# Side-chain replacements in a nanobody designed against organic hydroperoxide resistance protein

The target is organic hydroperoxide resistance protein: MTAAYTTEALSTGAGRDGRTVVQESDLDFTMTAPKEMGGSGEGVNPEQLFAAGYAACFHSALKAVAKDKDVDVTDSAVGARVTLNNGSEGFFLSAELEVTIPGVEQEEAQALADAAHEMCPYSKATRGNIDVTVTVAEN

The starting nanobody binder, numbered sequentially along its chain: QVQLQESGGGLVQAGGSLRLSCKASGIILSELVTTWYRQAPGKERELVALINSFGGILTVDSVKGRFTISRDNVQNTVYLEMNNLKPEDTAVYYCNARPFGSRDGYWGQGTQVTVSS

The two are predicted to dock like this:
Amino acid sequence: MTAAYTTEALSTGAGRDGRTVVQESDLDFTMTAPKEMGGSGEGVNPEQLFAAGYAACFHSALKAVAKDKDVDVTDSAVGARVTLNNGSEGFFLSAELEVTIPGVEQEEAQALADAAHEMCPYSKATRGNIDVTVTVAEN
Amino acid sequence: QVQLQESGGGLVQAGGSLRLSCKASGIILSELVTTWYRQAPGKERELVALINSFGGILTVDSVKGRFTISRDNVQNTVYLEMNNLKPEDTAVYYCNARPFGSRDGYWGQGTQVTVSS
Repeated sequence: MTAAYTTEALSTGAGRDGRTVVQESDLDFTMTAPKEMGGSGEGVNPEQLFAAGYAACFHSALKAVAKDKDVDVTDSAVGARVTLNNGSEGFFLSAELEVTIPGVEQEEAQALADAAHEMCPYSKATRGNIDVTVTVAEN
Repeated sequence: QVQLQESGGGLVQAGGSLRLSCKASGIILSELVTTWYRQAPGKERELVALINSFGGILTVDSVKGRFTISRDNVQNTVYLEMNNLKPEDTAVYYCNARPFGSRDGYWGQGTQVTVSS
């Protein structure tokens, strides 16, 4: 096992109403709770960061799988919808991934998305723990 | 009752411009993913551009730089600004509106765009 990349972040203050900074980047977030949870909604929250990371990571996995199969996915996009749920065991995440692959037949597009879901590090990290659905948008 | 109504098509010479409109009633486009598709005679329908609920945009490479999708939330209308039109852009243009993660949604009846040389 070889480490390919390592980064760090630091949260200070009240957490969801604090400051978060990330190593070797200009990422410096004022954290605020969303209005739905009684916050100002003017800053960033952890669910937004999870959605951004998942969408980008999944999209890279999709392109890698497609390249291996010689399928052109240049015009593809990945959306990630992340929900913070509150249940009997407390808060937990769920995610929906929406994959758009123009010019690829629906069945093949679904197969690519499923293969990307097997490869994606975020998918591996969440598998068996939270609900993640992967849907290919029509056309 | 949900309706999507496309307008703004027509006959235009190569190099010309058109602006298509997709006006919605019975649904709120700022809560949905709105997509412009086109279909030329004898060809499969193809995605041209989409705009999601918060303004994120995908435009396919074949029209990038020439076509621009946008949304007016007050008018509940999505536009496709088409510039530098080419004969190969000739098609019926359809708008589709769907919730995030849905395979299907509501379709308009289409508007014809014809680009002559």

All structures here are computed models, and the binding outcomes drawn from them are predictions, not measurements.

## Round 1: Phe100Ile

With Phe100Ile in the binder's CDR3 loop, predicted binding is greatly diminished. In the starting design, our first reference, Phe100 lies against the target's strand residues Gly79, Ala80, Arg81, Glu96 and Glu98. Isoleucine is hydrophobic but lacks the flat ring that probably suits this surface. The variant cannot be placed reliably and is dropped.

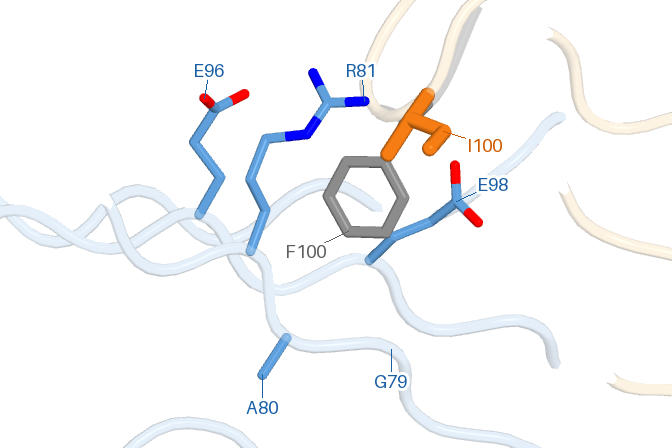
Phe100Ile overlaid on the reference pose, with the old side chain gray, the new one orange, and target Gly79, Ala80, Arg81, Glu96 and Glu98 blue. The close-ups each come from a single predicted structure, whose polar contacts are dashed; the text follows the consensus of the predictions, so the two can differ.

## Round 2: Phe100Val and Gly101Asp

Against the reference, Phe100Val with Gly101Asp is predicted to bind far worse. Valine removes the ring, while aspartate adds negative charge where the binder's backbone hydrogen-bonds to target Glu98. Either lost packing or repulsion could explain why no dependable complex emerges. Neither replacement is kept.

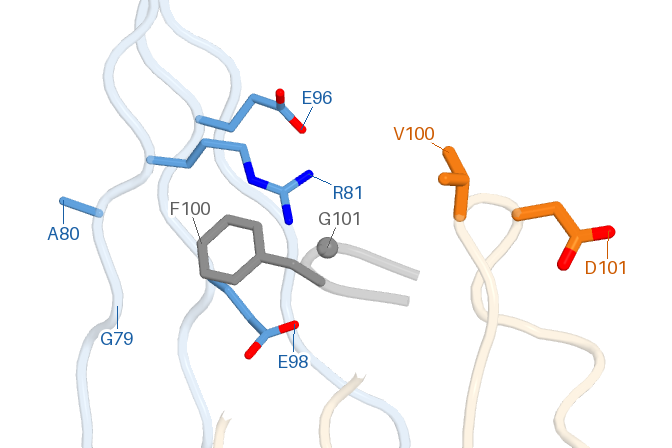
Phe100Val and Gly101Asp on the reference pose, beside target Gly79, Arg81, Glu96 and Glu98.

## Round 3: Arg98Ser and Phe100Thr

For the Arg98Ser and Phe100Thr variant, predicted affinity declines steeply. Binder Arg98, also in CDR3, forms a salt bridge with target Glu98 that serine cannot make, and threonine offers much less packing surface than phenylalanine. The new contacts are uncertain and the two effects cannot be separated. The reference stands.

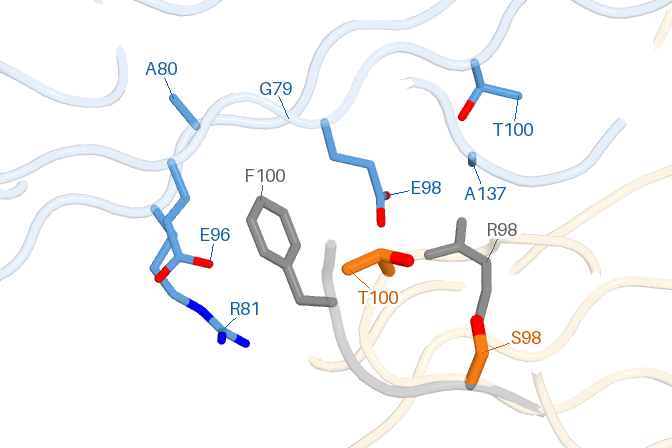
Arg98Ser and Phe100Thr on the reference pose, near target Gly79, Arg81, Glu98 and Ala137.

## Round 4: Gly101Leu and Ser102Thr

Gly101Leu with Ser102Thr in CDR3 strongly disfavors modelled binding, and both are discarded. In the reference, binder Ser102 only grazes target Glu98, while Gly101 bonds to it through the backbone. Glycine permits backbone angles that leucine resists, so a distorted loop is plausible, although the variant gives no trustworthy structure to check.

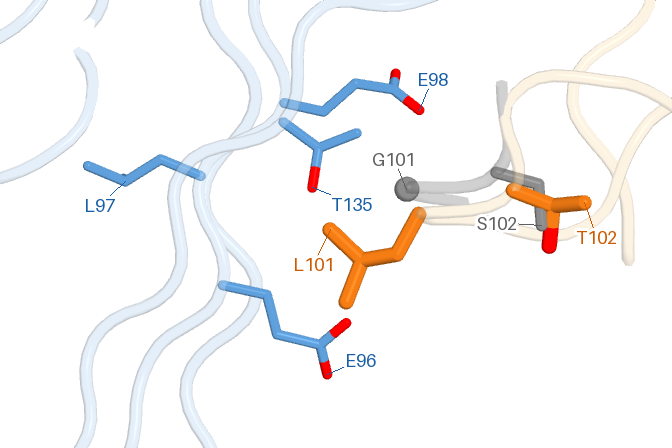
Gly101Leu and Ser102Thr on the reference pose, with target Glu96, Leu97, Glu98 and Thr135.

## Round 5: Phe100Tyr

With Phe100Tyr, predicted binding falls sharply. Tyrosine adds only a hydroxyl, yet the binder no longer has a well-defined position. The patch around target Gly79 and Ala80 may lack room or a hydrogen-bond partner for that group. An aromatic ring alone appears insufficient, and Phe100 stays.

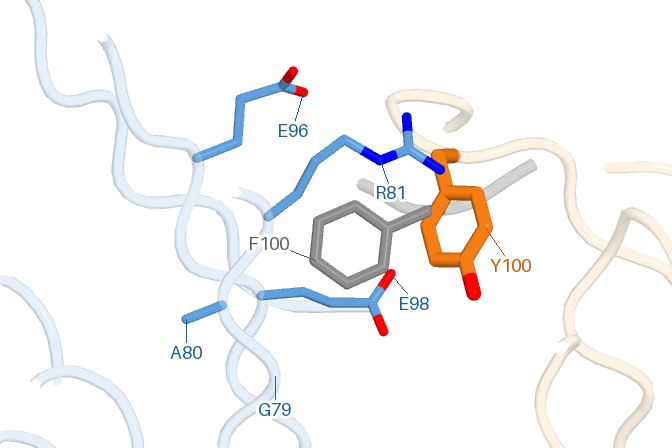
Phe100Tyr on the reference pose, against target Gly79, Ala80, Arg81, Glu96 and Glu98.

## Round 6: Gly101Pro and Arg103Tyr

Compared with the reference, Gly101Pro with Arg103Tyr fares far worse in the prediction. Proline restricts the backbone and has no amide hydrogen, which could break the bond to target Glu98. Tyrosine replaces the CDR3 arginine that hydrogen-bonds to Gln110 on a target helix. With the complex unresolved, neither can be singled out, and both are dropped.

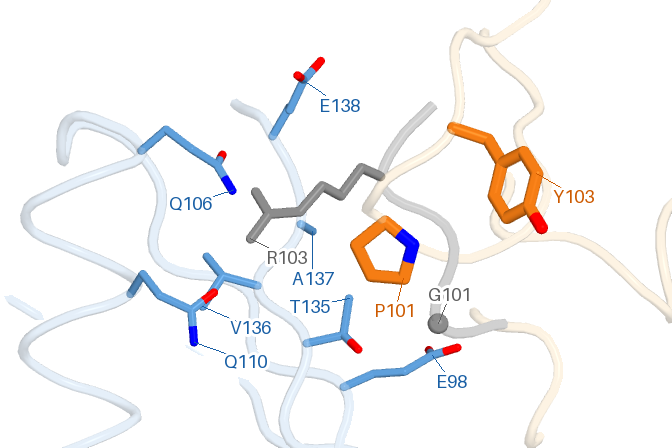
Gly101Pro and Arg103Tyr near target Glu98, Gln106, Gln110 and Val136.

## Round 7: Leu50Phe

For the Leu50Phe variant, predicted affinity improves. Leucine at this CDR2 position hardly reaches target Thr100, whereas phenylalanine rests against both Thr100 and Ala77. The larger ring probably fills space over these small strand residues, whose methyl groups suit a nonpolar partner. This variant becomes the reference.

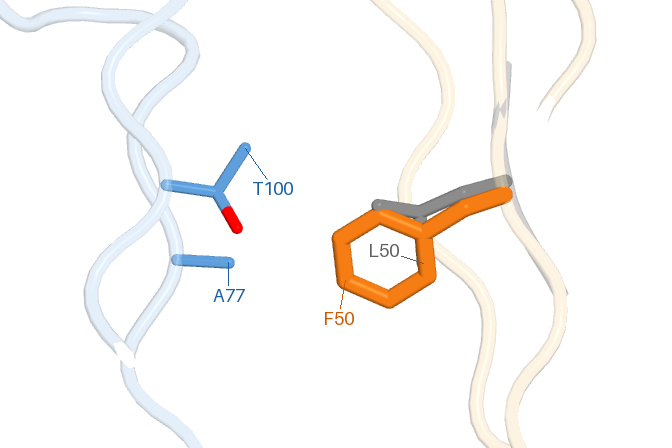
Leu50Phe beside target Ala77 and Thr100.

## Round 8: Arg98Lys

Arg98Lys in CDR3 heavily disfavors predicted binding. Lysine could in principle preserve the salt bridge to target Glu98, but no convincing complex forms in the model. Arginine's longer reach and flat, hydrogen-bonding guanidinium group may matter beyond its charge. Arg98 is retained.

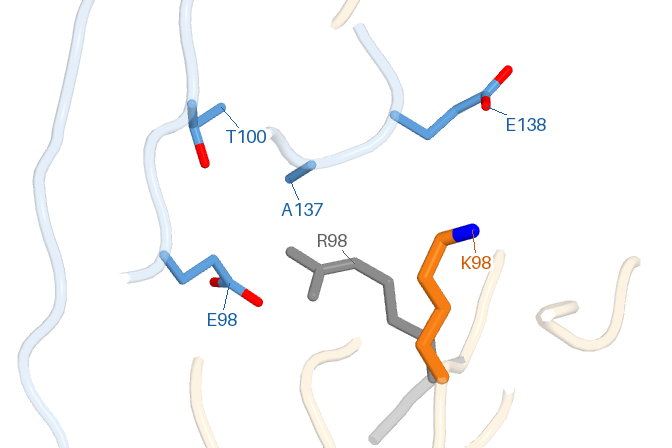
Arg98Lys on the reference pose, with target Glu98, Thr100, Ala137 and Glu138.

## Round 9: Leu58Arg

With Leu58Arg in CDR2, expected binding is much weaker. Binder Leu58 contacts target Ala77 and Thr100, the patch that Phe50 also covers. Burying a charge there would probably be costly, though the variant's placement is too uncertain to show this. The reference is unchanged.

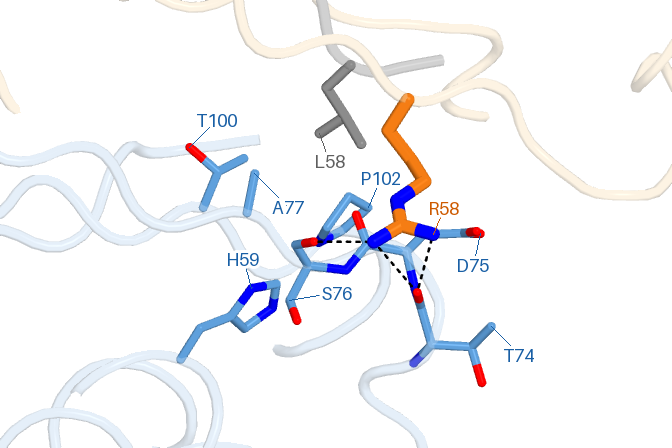
Leu58Arg near target Asp75, Ser76, Ala77, Thr100 and Pro102.

## Round 10: Phe50Trp

Set against the reference, Phe50Trp is predicted to be about equivalent. Tryptophan keeps the packing against target Ala77 and hydrogen-bonds to Thr100 instead of packing against it. Meanwhile, binder framework residue Leu47 loses contact with target Pro102. Gains and losses may cancel, and Phe50 is carried forward.

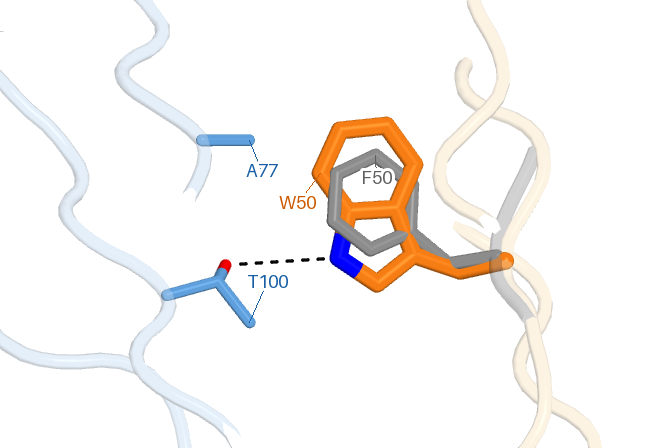
Phe50Trp beside target Ala77 and Thr100.

## Round 11: Leu58Lys

For the Leu58Lys variant, computed affinity drops a long way. As with arginine, a charged side chain replaces leucine beside target Ala77 and Thr100, and no reliable arrangement results. Together, the two rounds suggest that this position tolerates long, positive side chains poorly. Leu58 stays.

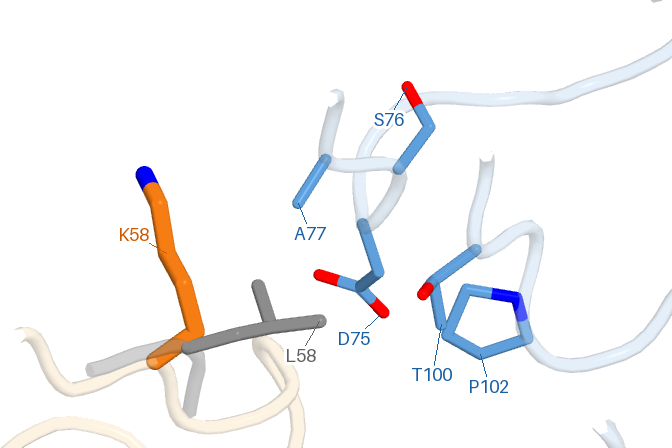
Leu58Lys on the reference pose, near target Asp75, Ala77, Thr100 and Pro102.

## Round 12: Thr59Ser and Phe100Ile

Thr59Ser in CDR2 with Phe100Ile in CDR3 strongly disfavors predicted binding. Binder Thr59 only brushes target Asp75, whereas Phe100 covers the strand patch around target Gly79. The new contacts are unknown, but isoleucine alone was damaging in round 1 and could account for the result. Both are discarded.

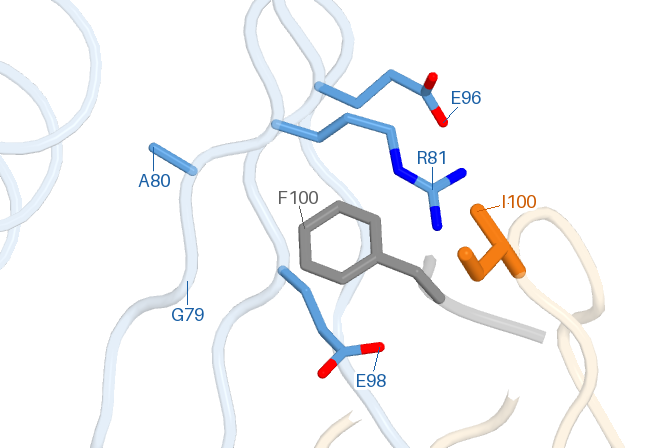
Phe100Ile on the reference pose, with target Gly79, Ala80, Arg81, Glu96 and Glu98.

## Round 13: Phe100Met and Arg103Lys

With Phe100Met and Arg103Lys, modelled binding is greatly reduced. In the current reference, binder Arg103 leans on target Gln106 and hydrogen-bonds to the backbone of Val136. Lysine may weaken those contacts, and flexible methionine may cover the strands less well than a rigid ring. The variant has no clear binding mode and is set aside.

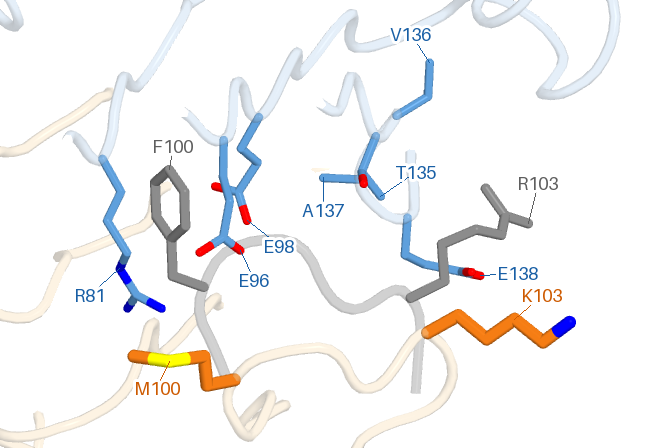
Phe100Met and Arg103Lys on the reference pose, near target Arg81, Glu96, Glu98 and Val136.

## Round 14: Phe100Ile and Gly101Lys

Relative to the reference, Phe100Ile with Gly101Lys is predicted to bind far worse. Lysine might seem suited to target Glu96 and Glu98, but it replaces a glycine whose backbone now bonds to target Glu98 and Thr135. With the ring also gone and no credible complex, lysine's own effect is unknown. The reference holds.

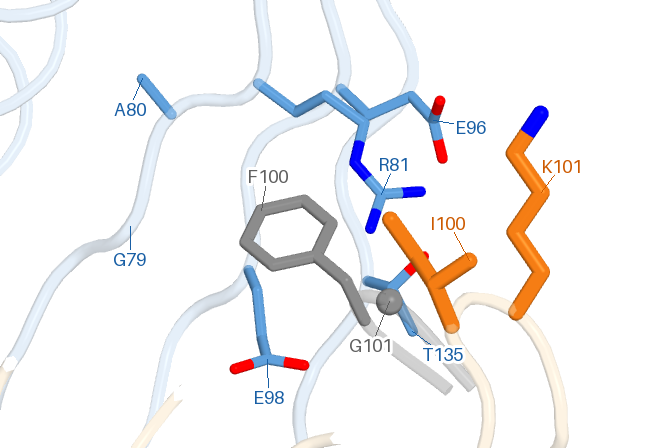
Phe100Ile and Gly101Lys on the reference pose, beside target Gly79, Glu96, Glu98 and Thr135.

## Round 15: Arg103Lys

For the Arg103Lys variant, predicted affinity holds roughly steady. Lysine gives up the packing against target Gln106 and the bond to Val136, which it now only skims. Those contacts therefore seem to contribute little, pointing to Phe100Met as the likely main problem in round 13. The reference keeps Arg103.

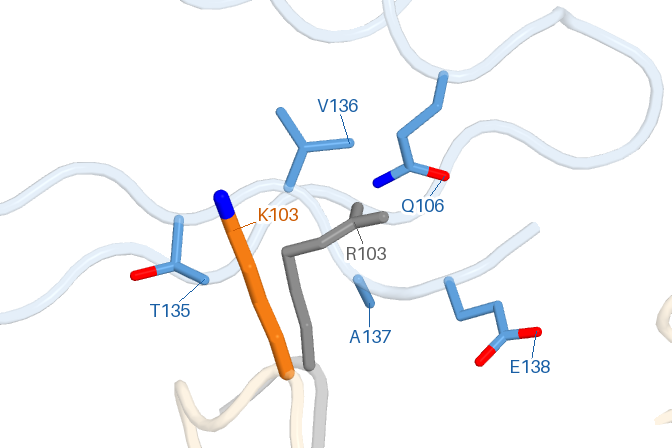
Arg103Lys with target Gln106, Thr135, Val136, Ala137 and Glu138.

## Round 16: Phe100Tyr

Phe100Tyr, now alongside Phe50, strongly disfavors modelled binding. Phenylalanine's fit over target Gly79 and its neighbors again gives way to an uncertain placement. The added CDR2 packing apparently cannot offset the hydroxyl, so Phe100 remains.

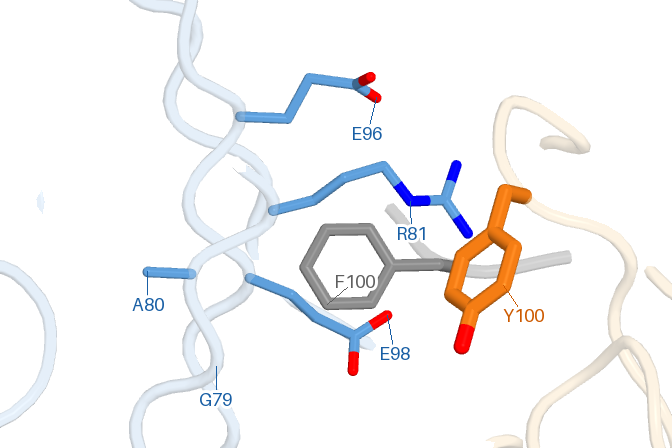
Phe100Tyr on the reference pose, by target Gly79, Ala80, Arg81, Glu96 and Glu98.

## Round 17: Val33Arg and Pro99Arg

With Val33Arg in CDR1 and Pro99Arg in CDR3, predicted binding is enhanced. Valine scarcely meets target Glu98, but Arg33 forms a salt bridge with it and both hydrogen-bonds to and packs against target Thr100. Binder Arg99, like the proline before it, makes only marginal contact with Glu98.

Nearby contacts shift too. Binder Arg98 gives up its salt bridge to target Glu98, instead packing against target Glu138 and bonding to its backbone. Binder Tyr37 loses its packing against Glu138, and Gly101 its bond to target Thr135. The contacts suggest a role for Arg33, but removing proline could also reshape CDR3, so the credit belongs to the pair. Both enter the reference.

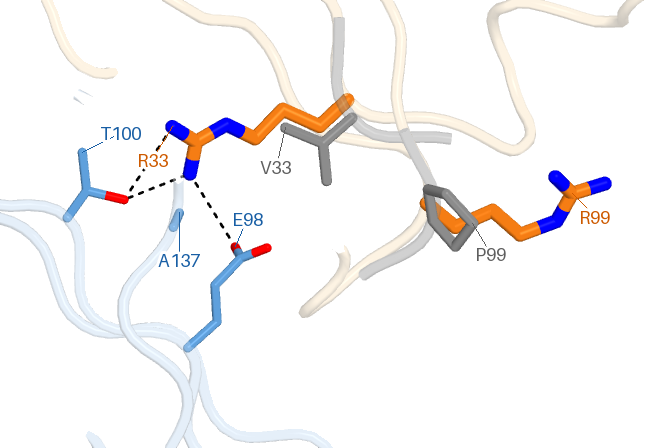
Val33Arg and Pro99Arg near target Glu98, Thr100 and Ala137.

## Round 18: Arg98Asp

Against the new reference, Arg98Asp is predicted to be far worse, and it is not kept. Aspartate is probably too short to reproduce arginine's contacts with target Glu138, and it brings negative charge to an acidic area. The model cannot settle on a position for this variant.

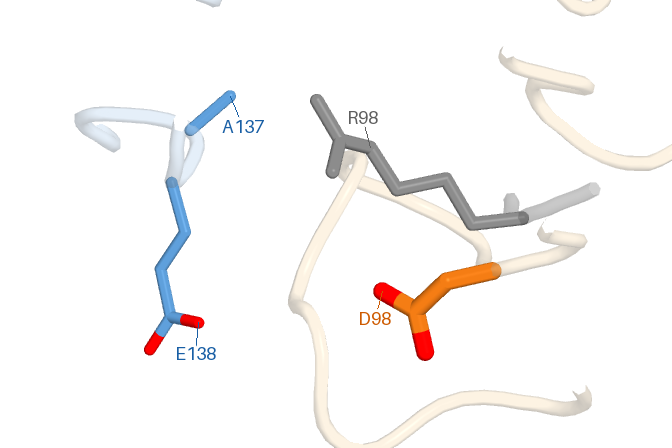
Arg98Asp beside target Ala137 and Glu138.

## The final design and what the target favors

The best design carries Val33Arg, Leu50Phe and Pro99Arg. Its interface is modelled with confidence, and it is predicted to bind far better than the starting nanobody.

Final sequence: QVQLQESGGGLVQAGGSLRLSCKASGIILSELRTTWYRQAPGKERELVAFINSFGGILTVDSVKGRFTISRDNVQNTVYLEMNNLKPEDTAVYYCNARRFGSRDGYWGQGTQVTVSS

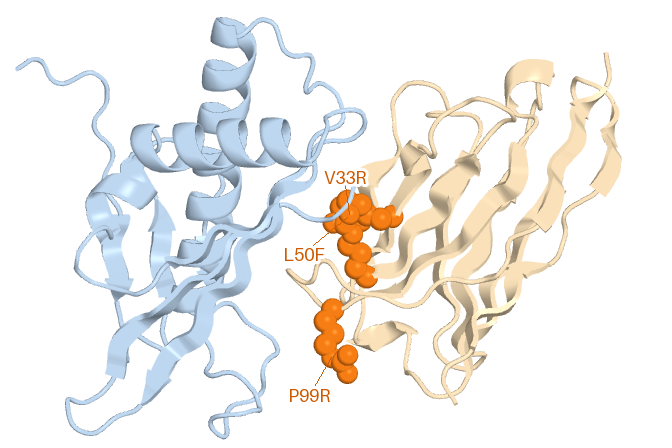
The final complex, with the target pale blue, the binder pale orange, and the Val33Arg, Leu50Phe and Pro99Arg side chains as orange spheres.

The predictions favor aromatic rings over the target's small strand residues. At binder position 100, over target Gly79 and Ala80, they favor phenylalanine: isoleucine and tyrosine each fare far worse, as does every paired change that removes it. At binder position 50, over target Ala77 and Thr100, phenylalanine improves on leucine, and tryptophan does about as well.

Near target Glu98 and Glu138, the predictions favor arginine at binder position 98, where neither lysine nor aspartate substitutes, along with Arg33 and Arg99, tested only together. The binder's framework also takes part, although it is never varied: Tyr37 and Arg45 engage target Glu138, Leu47 and Val60 meet target Pro102, and the Asp61 backbone bonds to target Asp75.

Binder position 103 accepts arginine or lysine. Glycine is the cautious choice at 101, where the backbone bonds to target Glu98, though it is never replaced alone. Finally, the predictions do not favor positive charge everywhere on this acidic target. Although binder Leu58 is not among the final design's main contacts, they argue against putting arginine or lysine there.